Interviewer: The target is a putative two-component response regulator from Chloroflexota, possibly just one domain of it: MRVLLADDQPALRSAVRFLLEQEPDLSIVGEVGDVAGLMERVAALHPDLLLLDWELPGLNAVRSARHVINSLYAECPDLHIIVLSGRPEAGLLALAVGADSFVSKADPPERLLAALRRVKLKSR

The starting nanobody, numbered sequentially rather than by an antibody scheme, is: QLQLVESGGGLVQAGGSLRLSCTASGSTVEMGWFRQGPGKEREFVAVITRRSGSTYYVDSVKGRFTISRDNAKNTLYLQMNSLKSEDTAVYYCAAVKDYEAGYLYWGKGTRVTVSS

A model of the two together, with the target as the first chain:
């Protein structure tokens, strides 16, 4: 499963790499640090999964996030989007704007691993 | 499987107040309010978390609307004060039971009309 990471925080990148070492059929195929580059990366890489930081520069408003997520699915209809955030309100908002699932940064790393395994099962 | 039933909508004059309720059939991790005005897309209004009770509002309602919840009754409230004509919409309750499952539950909505 090919994973694109949309995040500008080194700690999240390190946590994702650590978890991928536990899941050998997952690989990070790219990283992007803001919304401006995200569409180009998705179009070029056609990842199976996007790990999307809710606080990524360019996602500050719910309306902007809905537009971005709709555009990502239009470009890559089979893309699965997991939103990551430490903000308590982000889960409802992320799902409301069309993300497939949400994982809190405040949860243990096993929660992200469980979400990744669910995506693997859906992708067959 | 989670059912959400809104109530409390109606007709009110500008400057008036209205209280919406939403009862969930079970526990949730997060609940919130959305609204859809005539000819507009559904938009976020307010959210409250179960664990911390943290709240977040869209800027246009901040200071006028107050979200709250009663966890024992699985009930979400929206107190709407200083109502304006632009607040006219169908108000929807939304809830998350499990973030990893990615399923967002919606109520059928309750209509609020603010007359000038």
């Amino acid at each position: 499963m090919r994973v694109l990471l949309a995040d500008d925080q080194p700690a999240l990148r390190s946590a994702v790499r650590f978890l991928l070492e536990q899941e050998p059929d997952l690989s990070i195929v790219g990283e992007v640090g803001d919304v401006a580059g995200l569409m180009e990366r998705v179009a070029a890489l056609h990842p199976d999964l996007l790990l999307l930081d809710w606080e990524l520069p360019g996602l500050n408003a719910v309306r902007s996030a809905r537009h971005v997520i709709n555009s990502l699915y239009a470009e890559c209809p089979d893309l699965h989007i997991i939103v990551l955030s430490g903000r308590p309100e982000a889960g409802l908002l992320a799902l409301a704007v069309g993300a497939d699932s949400f994982v809190s940064k405040a949860d243990p790393p096993e929660r992200l691993l469980a979400a990744l395994r669910r995506v693997k099962l859906k992708s067959r | 499987q989670l059912q959400l039933v809104e109530s409390g909508g109606g007709l009110v004059q500008a400057g008036g107040s209205l209280r919406l309720s939403c009862t969930a059939s079970g526990s949730t991790v997060e609940m919130g309010w959305f609204r859809q005005g005539p000819g507009k897309e559904r938009e976020f209004v307010a959210v409250i978390t179960r664990r911390s009770g943290s709240t977040y509002y869209v800027d246009s309602v901040k200071g006028r609307f107050t979200i709250s919840r009663d966890n024992a009754k699985n009930t979400l409230y929206l107190q709407m004060n200083s109502l304006k004509s632009e607040d006219t919409a169908v108000y929807y309750c939304a809830a998350v039971k499990d973030y990893e499952a990615g399923y967002l539950y919606w109520g059928k909505g309750t209509r609020v009309t603010v007359s000038s």

Designer: None of these binders has been made or tested, so every structure and binding effect is a prediction.

Interviewer: If L104F is adopted in the nanobody, is it worth keeping for binding?

Designer: No, predicted binding declines sharply, and the starting design remains the current lead. The binder's Leu104 rests against Leu95 and Ala96 on a target helix. With phenylalanine there, no reliable bound arrangement emerges. A rigid aromatic ring is probably too bulky for a space that suits leucine.

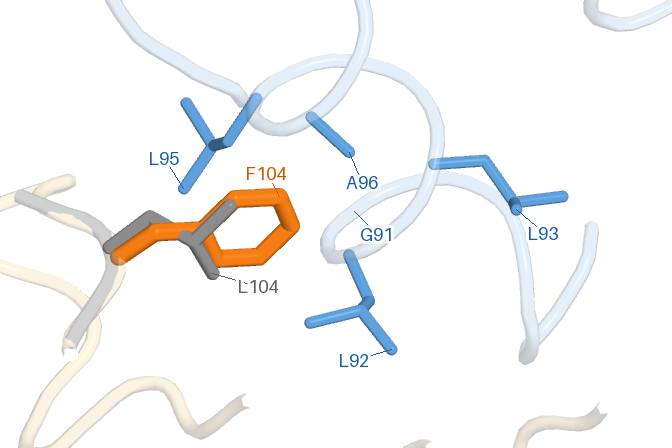
L104F is laid onto the earlier pose near target Leu92, Leu95 and Ala96, with the old side chain gray, the new one orange and target residues blue. The close-ups each come from a single predicted structure, whose polar contacts are dashed; the description keeps to bonds found in a majority of the models.

Interviewer: Is A101I together with L104Y harmful or helpful to the complex?

Designer: Very harmful, by prediction, so neither is kept. The binder's Ala101 only grazes target Asp100 and Arg118, while its Leu104 lies against the helix. The variant cannot be placed with confidence. Another ring at 104 may cause the same crowding, although the isoleucine could share the blame.

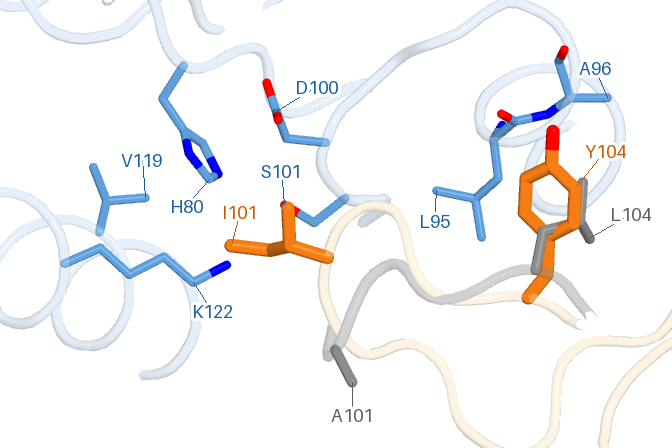
A101I and L104Y are laid onto the earlier pose near target Leu95, Ala96, Asp100 and Val119.

Interviewer: Relative to the current lead, is the G32I design a tighter or a looser binder?

Designer: Far looser in the model, and it is dropped. The binder's Gly32 sits just within reach of target Leu92, and with isoleucine there is no convincing complex. Glycine has no side chain, so it plausibly leaves room for the target's leucine. An almost empty position can still matter to the fit.

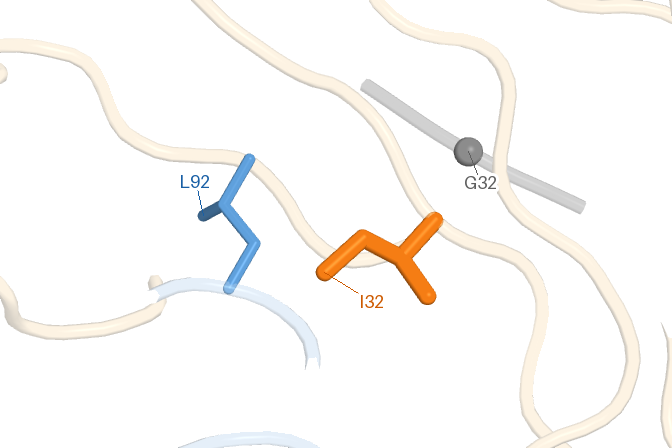
G32I is shown beside target Leu92.

Interviewer: Does the V47T design bind less or more avidly than the current lead?

Designer: More avidly, the prediction says, and it becomes the current lead. The binder's Val47 presses against target Glu89 and Leu92, whereas Thr47 only brushes them. Threonine has nearly valine's shape, with a hydroxyl replacing a methyl, so it may be a more comfortable neighbour for the charged glutamate. No new contact accounts for the gain, however.

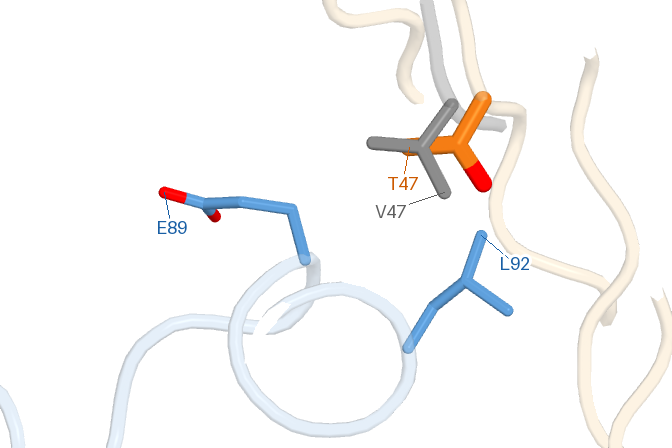
V47T is shown with target Glu89 and Leu92.

Interviewer: Should T49N with Y56L be considered a gain-of-binding design?

Designer: Yes, it gains predicted binding, and both changes join Thr47 in the current lead. Like the threonine before it, the binder's Asn49 sits against target Pro88, and it adds a hydrogen bond to that residue's backbone. The binder's Tyr56 leans on target Glu89, while the smaller Leu56 only skims Glu89 and Leu93.

Elsewhere, binder Glu30 gains contact with target Glu89 and a hydrogen bond to the Leu92 backbone, and binder Phe44 reaches target Val62. This design alone cannot tell us which change is responsible.

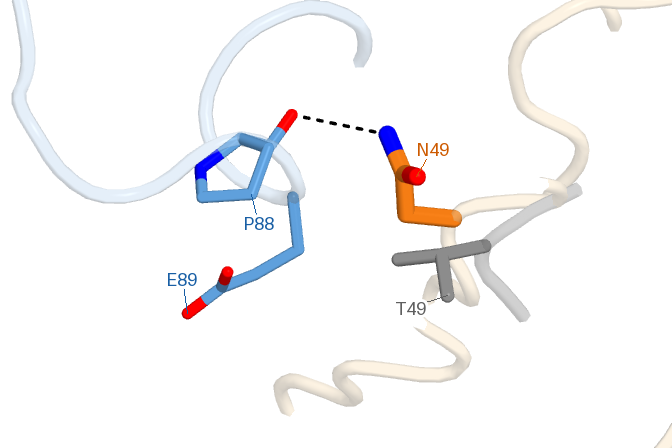
T49N is shown with target Pro88 and Glu89.

Interviewer: Would N49T, which restores the threonine, be preferred over the current lead for engaging the target?

Designer: Yes, it is predicted to bind better and takes over as the current lead. The binder's Thr49 gives up the hydrogen bond but fits against both Pro88 and Glu89 of the target. Binder Phe44 and Val58 lose their contacts with target Val62.

A compact, branched side chain seems to be worth more here than that hydrogen bond. This design also differs from the V47T design only by Y56L, so the advance over that one belongs to Leu56.

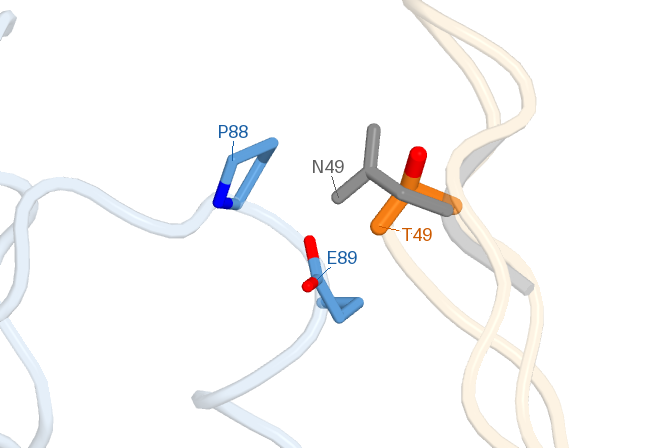
N49T is shown with target Pro88 and Glu89.

Interviewer: If S52V and L104V are adopted together, are they worth keeping?

Designer: Not especially; computed binding barely changes, and the current lead stands. The binder's Ser52 grazes target Pro88, while Val52 has no lasting contact. Binder Val104 keeps target Leu95 but trades Ala96 for Leu92. Meanwhile, the binder's Phe34, Ala94 and Trp106 pick up target Leu93, Leu92 and Ala96, respectively. Neighbours may be able to compensate for a smaller aliphatic side chain at 104 more easily than they can make room for a ring.

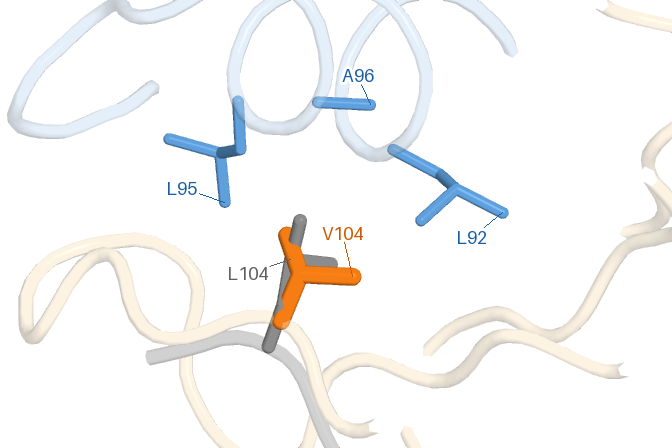
L104V is shown with target Leu92, Leu95 and Ala96.

Interviewer: Is A94F harmful or helpful to the complex?

Designer: It is predicted to be severely harmful, so alanine stays. The binder's Ala94 lies at the edge of contact with target Leu92, and the phenylalanine variant has no dependable placement on the target. The ring probably overfills the space around that leucine or pushes nearby binder side chains aside.

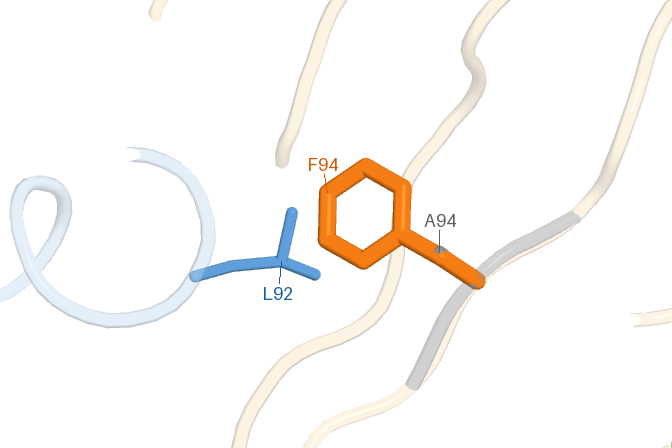
A94F is laid onto the earlier pose beside target Leu92.

Interviewer: Is the A95W design tighter or looser than the current lead?

Designer: Much looser, as modelled, and it is set aside. The binder's Ala95 has only a faint contact with target Leu92, and tryptophan finds no steady partner. Binder Glu30 also loses its hold on target Glu89 and Leu92, including the hydrogen bond. That suggests the large ring distorts the binding surface indirectly.

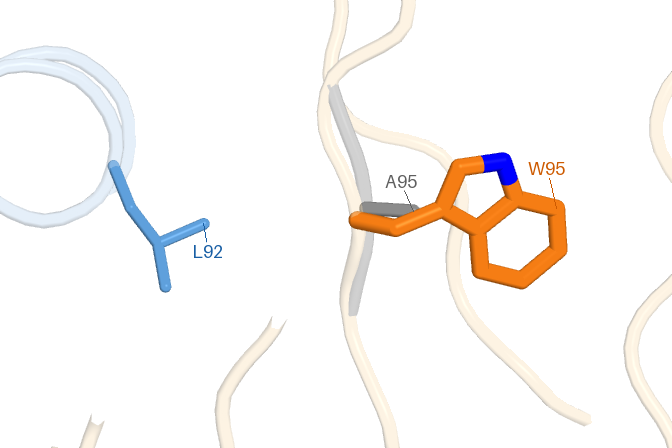
A95W is shown with target Leu92.

Interviewer: Does the S52I design bind less or more avidly?

Designer: About equally avidly in the prediction, so the current lead keeps serine. The binder's Ile52 settles against target Pro88, which Ser52 hardly reaches. The extra contact brings no clear benefit, perhaps because it lies at the rim of the interface. That fits the neutral result of the design containing S52V.

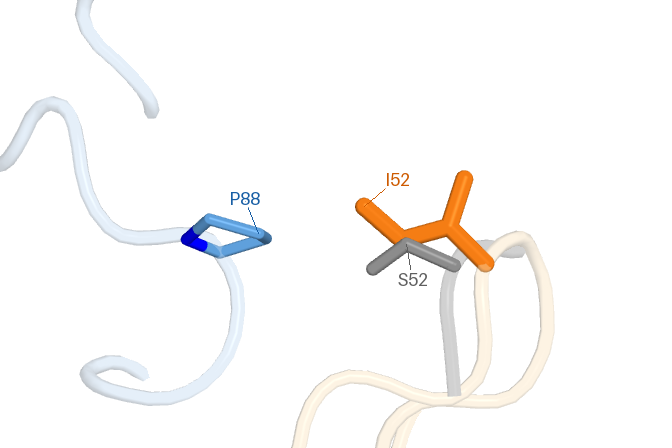
S52I is shown beside target Pro88.

Interviewer: Does E30S with T49W count as a gain-of-binding design?

Designer: No, it loses predicted binding, and neither change is carried forward. The binder's Ser30 still meets target Leu92, but lacks glutamate's hydrogen bond to that backbone and its contact with target Glu89. Binder Trp49 covers target Pro88 and Glu89 as threonine does, and binder Tyr99 gains a hydrogen bond to the Pro88 backbone. Serine may be too short for the job, though tryptophan's bulk could also cost something.

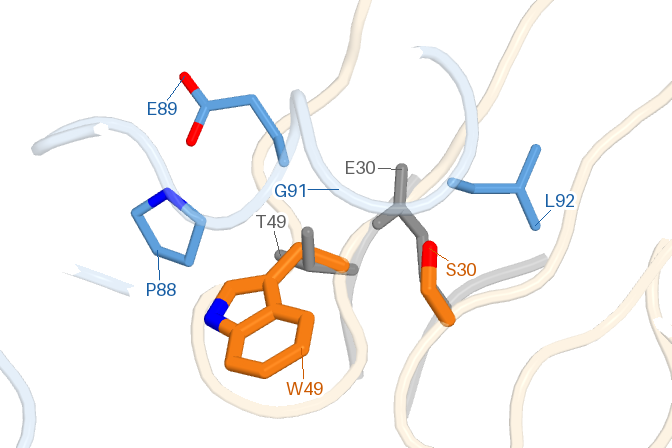
E30S and T49W are shown with target Pro88, Glu89, Gly91 and Leu92.

Interviewer: Would a design with E30H and Y99P be preferred for engaging the target?

Designer: No, the current lead is expected to bind far better, and it stays. The binder's His30 touches target Gly91 and Leu92, without glutamate's hydrogen bond or its contact with Glu89. Binder Tyr99 lies across target Gly91 and Phe102 and makes a backbone-to-backbone hydrogen bond with Phe102, which sits in a strand. Pro99 keeps the Phe102 interactions but loses Gly91, and the nanobody shifts on the target. Disturbing two anchoring points at once may explain the size of the loss.

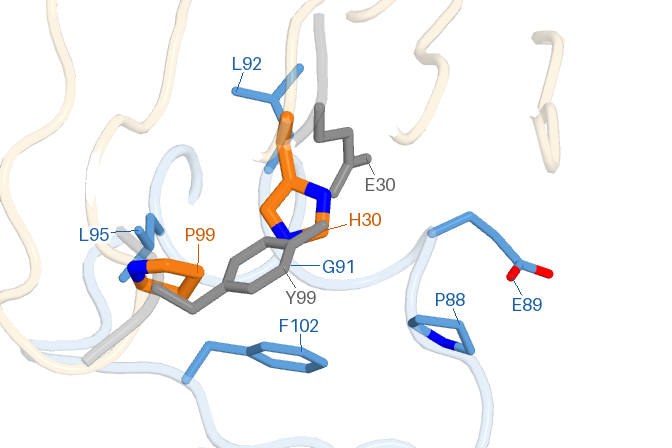
E30H and Y99P are shown with target Glu89, Gly91, Leu92 and Phe102.

Interviewer: Is Y99R combined with A101D harmful or helpful?

Designer: Strongly harmful to predicted binding, so both are left out. The binder's Arg99 retains the Phe102 interactions and bonds to the target's Pro88 backbone, but loses Gly91. Binder Asp101 forms a salt bridge with target Arg118, which alanine only brushes, and binder Phe44 regains target Val62. These added contacts do not explain the result. Possibly the cost of drawing charged groups out of water, along with losing the tyrosine ring, outweighs them.

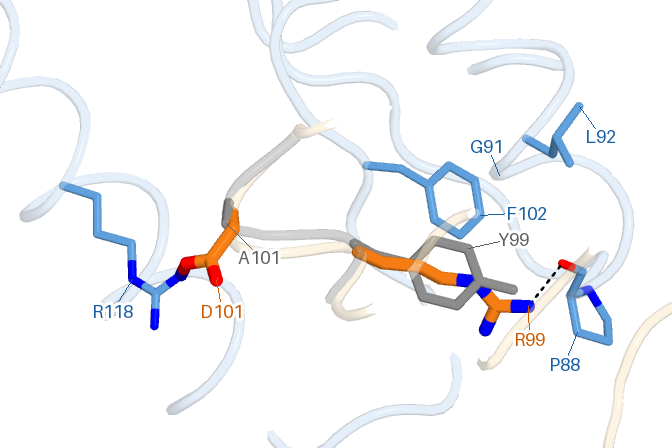
Y99R and A101D are shown with target Pro88, Gly91, Phe102 and Arg118.

Interviewer: With Y99K alone, is the design tighter or looser than the current lead?

Designer: Looser, by prediction, and tyrosine stays. The binder's Lys99 still lies against target Gly91 and Phe102 and gains a hydrogen bond to the Pro88 backbone, but the backbone pairing with Phe102 disappears. A flexible, charged chain seems a poor substitute for a flat ring on this largely nonpolar patch.

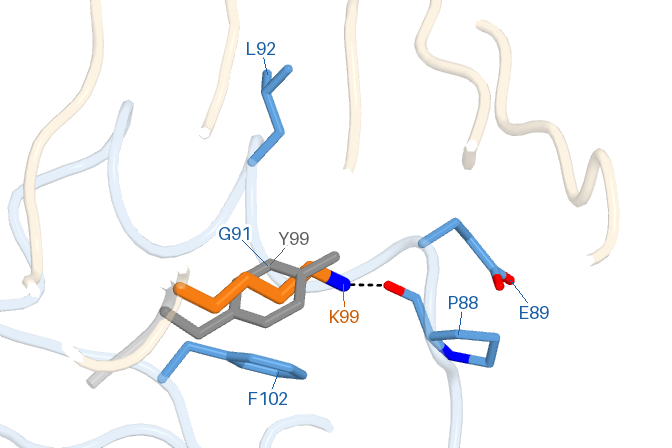
Y99K is shown with target Pro88, Gly91 and Phe102.

Interviewer: Does Y99E, with the opposite charge, bind less or more avidly than the current lead?

Designer: Less avidly in the model, so it is not kept. The binder's Glu99 preserves both the backbone bond and the contact with target Phe102, yet misses Gly91. Since either charge does worse, even with the backbone bond intact, the tyrosine side chain itself probably matters.

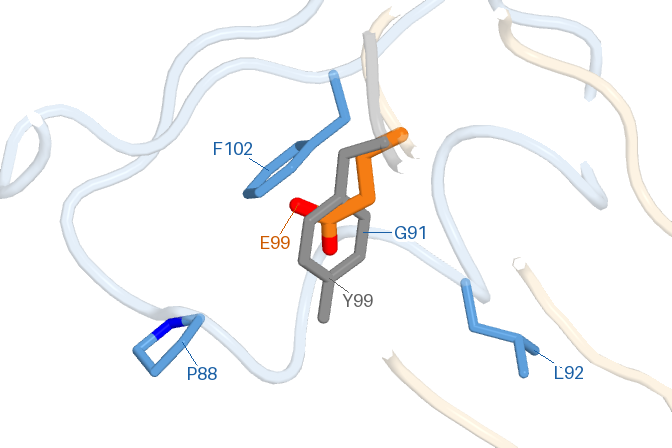
Y99E is shown with target Pro88, Gly91, Leu92 and Phe102.

Interviewer: Should G32L with V96L be considered a gain-of-binding design?

Designer: No, it loses a great deal of predicted binding. In the current lead, binder Gly32 is next to target Leu92, and binder Val96 nestles against target Leu92 and Leu95. With both enlarged, no trustworthy complex emerges. Crowding at 32 would agree with G32I, but the effect of V96L cannot be separated out.

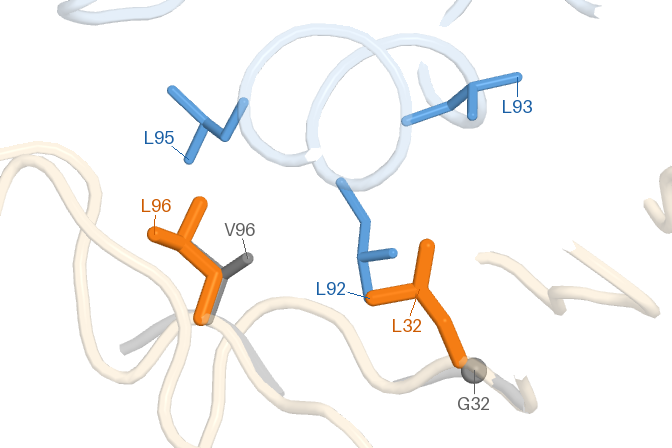
G32L and V96L are laid onto the earlier pose near target Leu92, Leu93 and Leu95.

Interviewer: Which design comes out best overall?

Designer: The one carrying V47T and Y56L, which has a confidently modelled interface and is predicted to bind far better than the start: QLQLVESGGGLVQAGGSLRLSCTASGSTVEMGWFRQGPGKEREFVATITRRSGSTLYVDSVKGRFTISRDNAKNTLYLQMNSLKSEDTAVYYCAAVKDYEAGYLYWGKGTRVTVSS

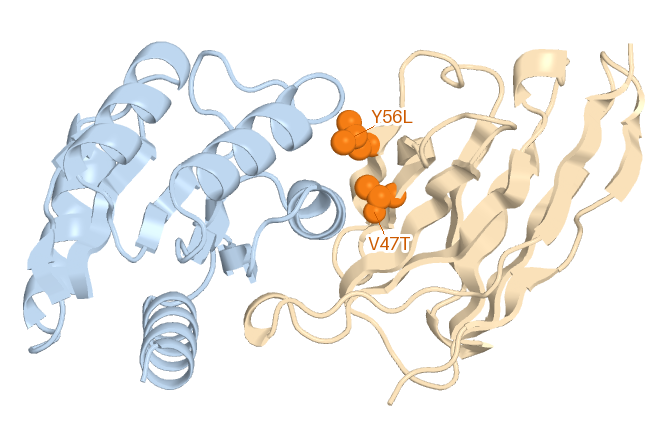
The whole final complex is shown with the target pale blue, the binder pale orange and the side chains changed by V47T and Y56L as orange spheres.

Interviewer: What does this target want from a binder?

Designer: The predictions favor a close hydrophobic fit around the target helix bearing Leu92, Leu93, Leu95 and Ala96, supplied by the binder's Phe34, Phe44, Val96 and an aliphatic residue at 104. They favor tyrosine at binder position 99, spanning target Gly91 and Phe102, and probably glutamate at 30, reaching the target's Leu92 backbone. Binder Asp98 and Glu100 form modelled salt bridges with target Arg118 and Arg111, though no change probes their value.

Near target Pro88 and Glu89, the preferred binder residues are Thr47, Thr49 and Leu56, while position 52 appears tolerant. The predictions argue against bulk at binder positions 32, 94 and 95, aromatic rings at 104 and charge at 99. Above all, they favor leaving room for the target's Leu92, and an added hydrogen bond or salt bridge is no guarantee of better predicted binding.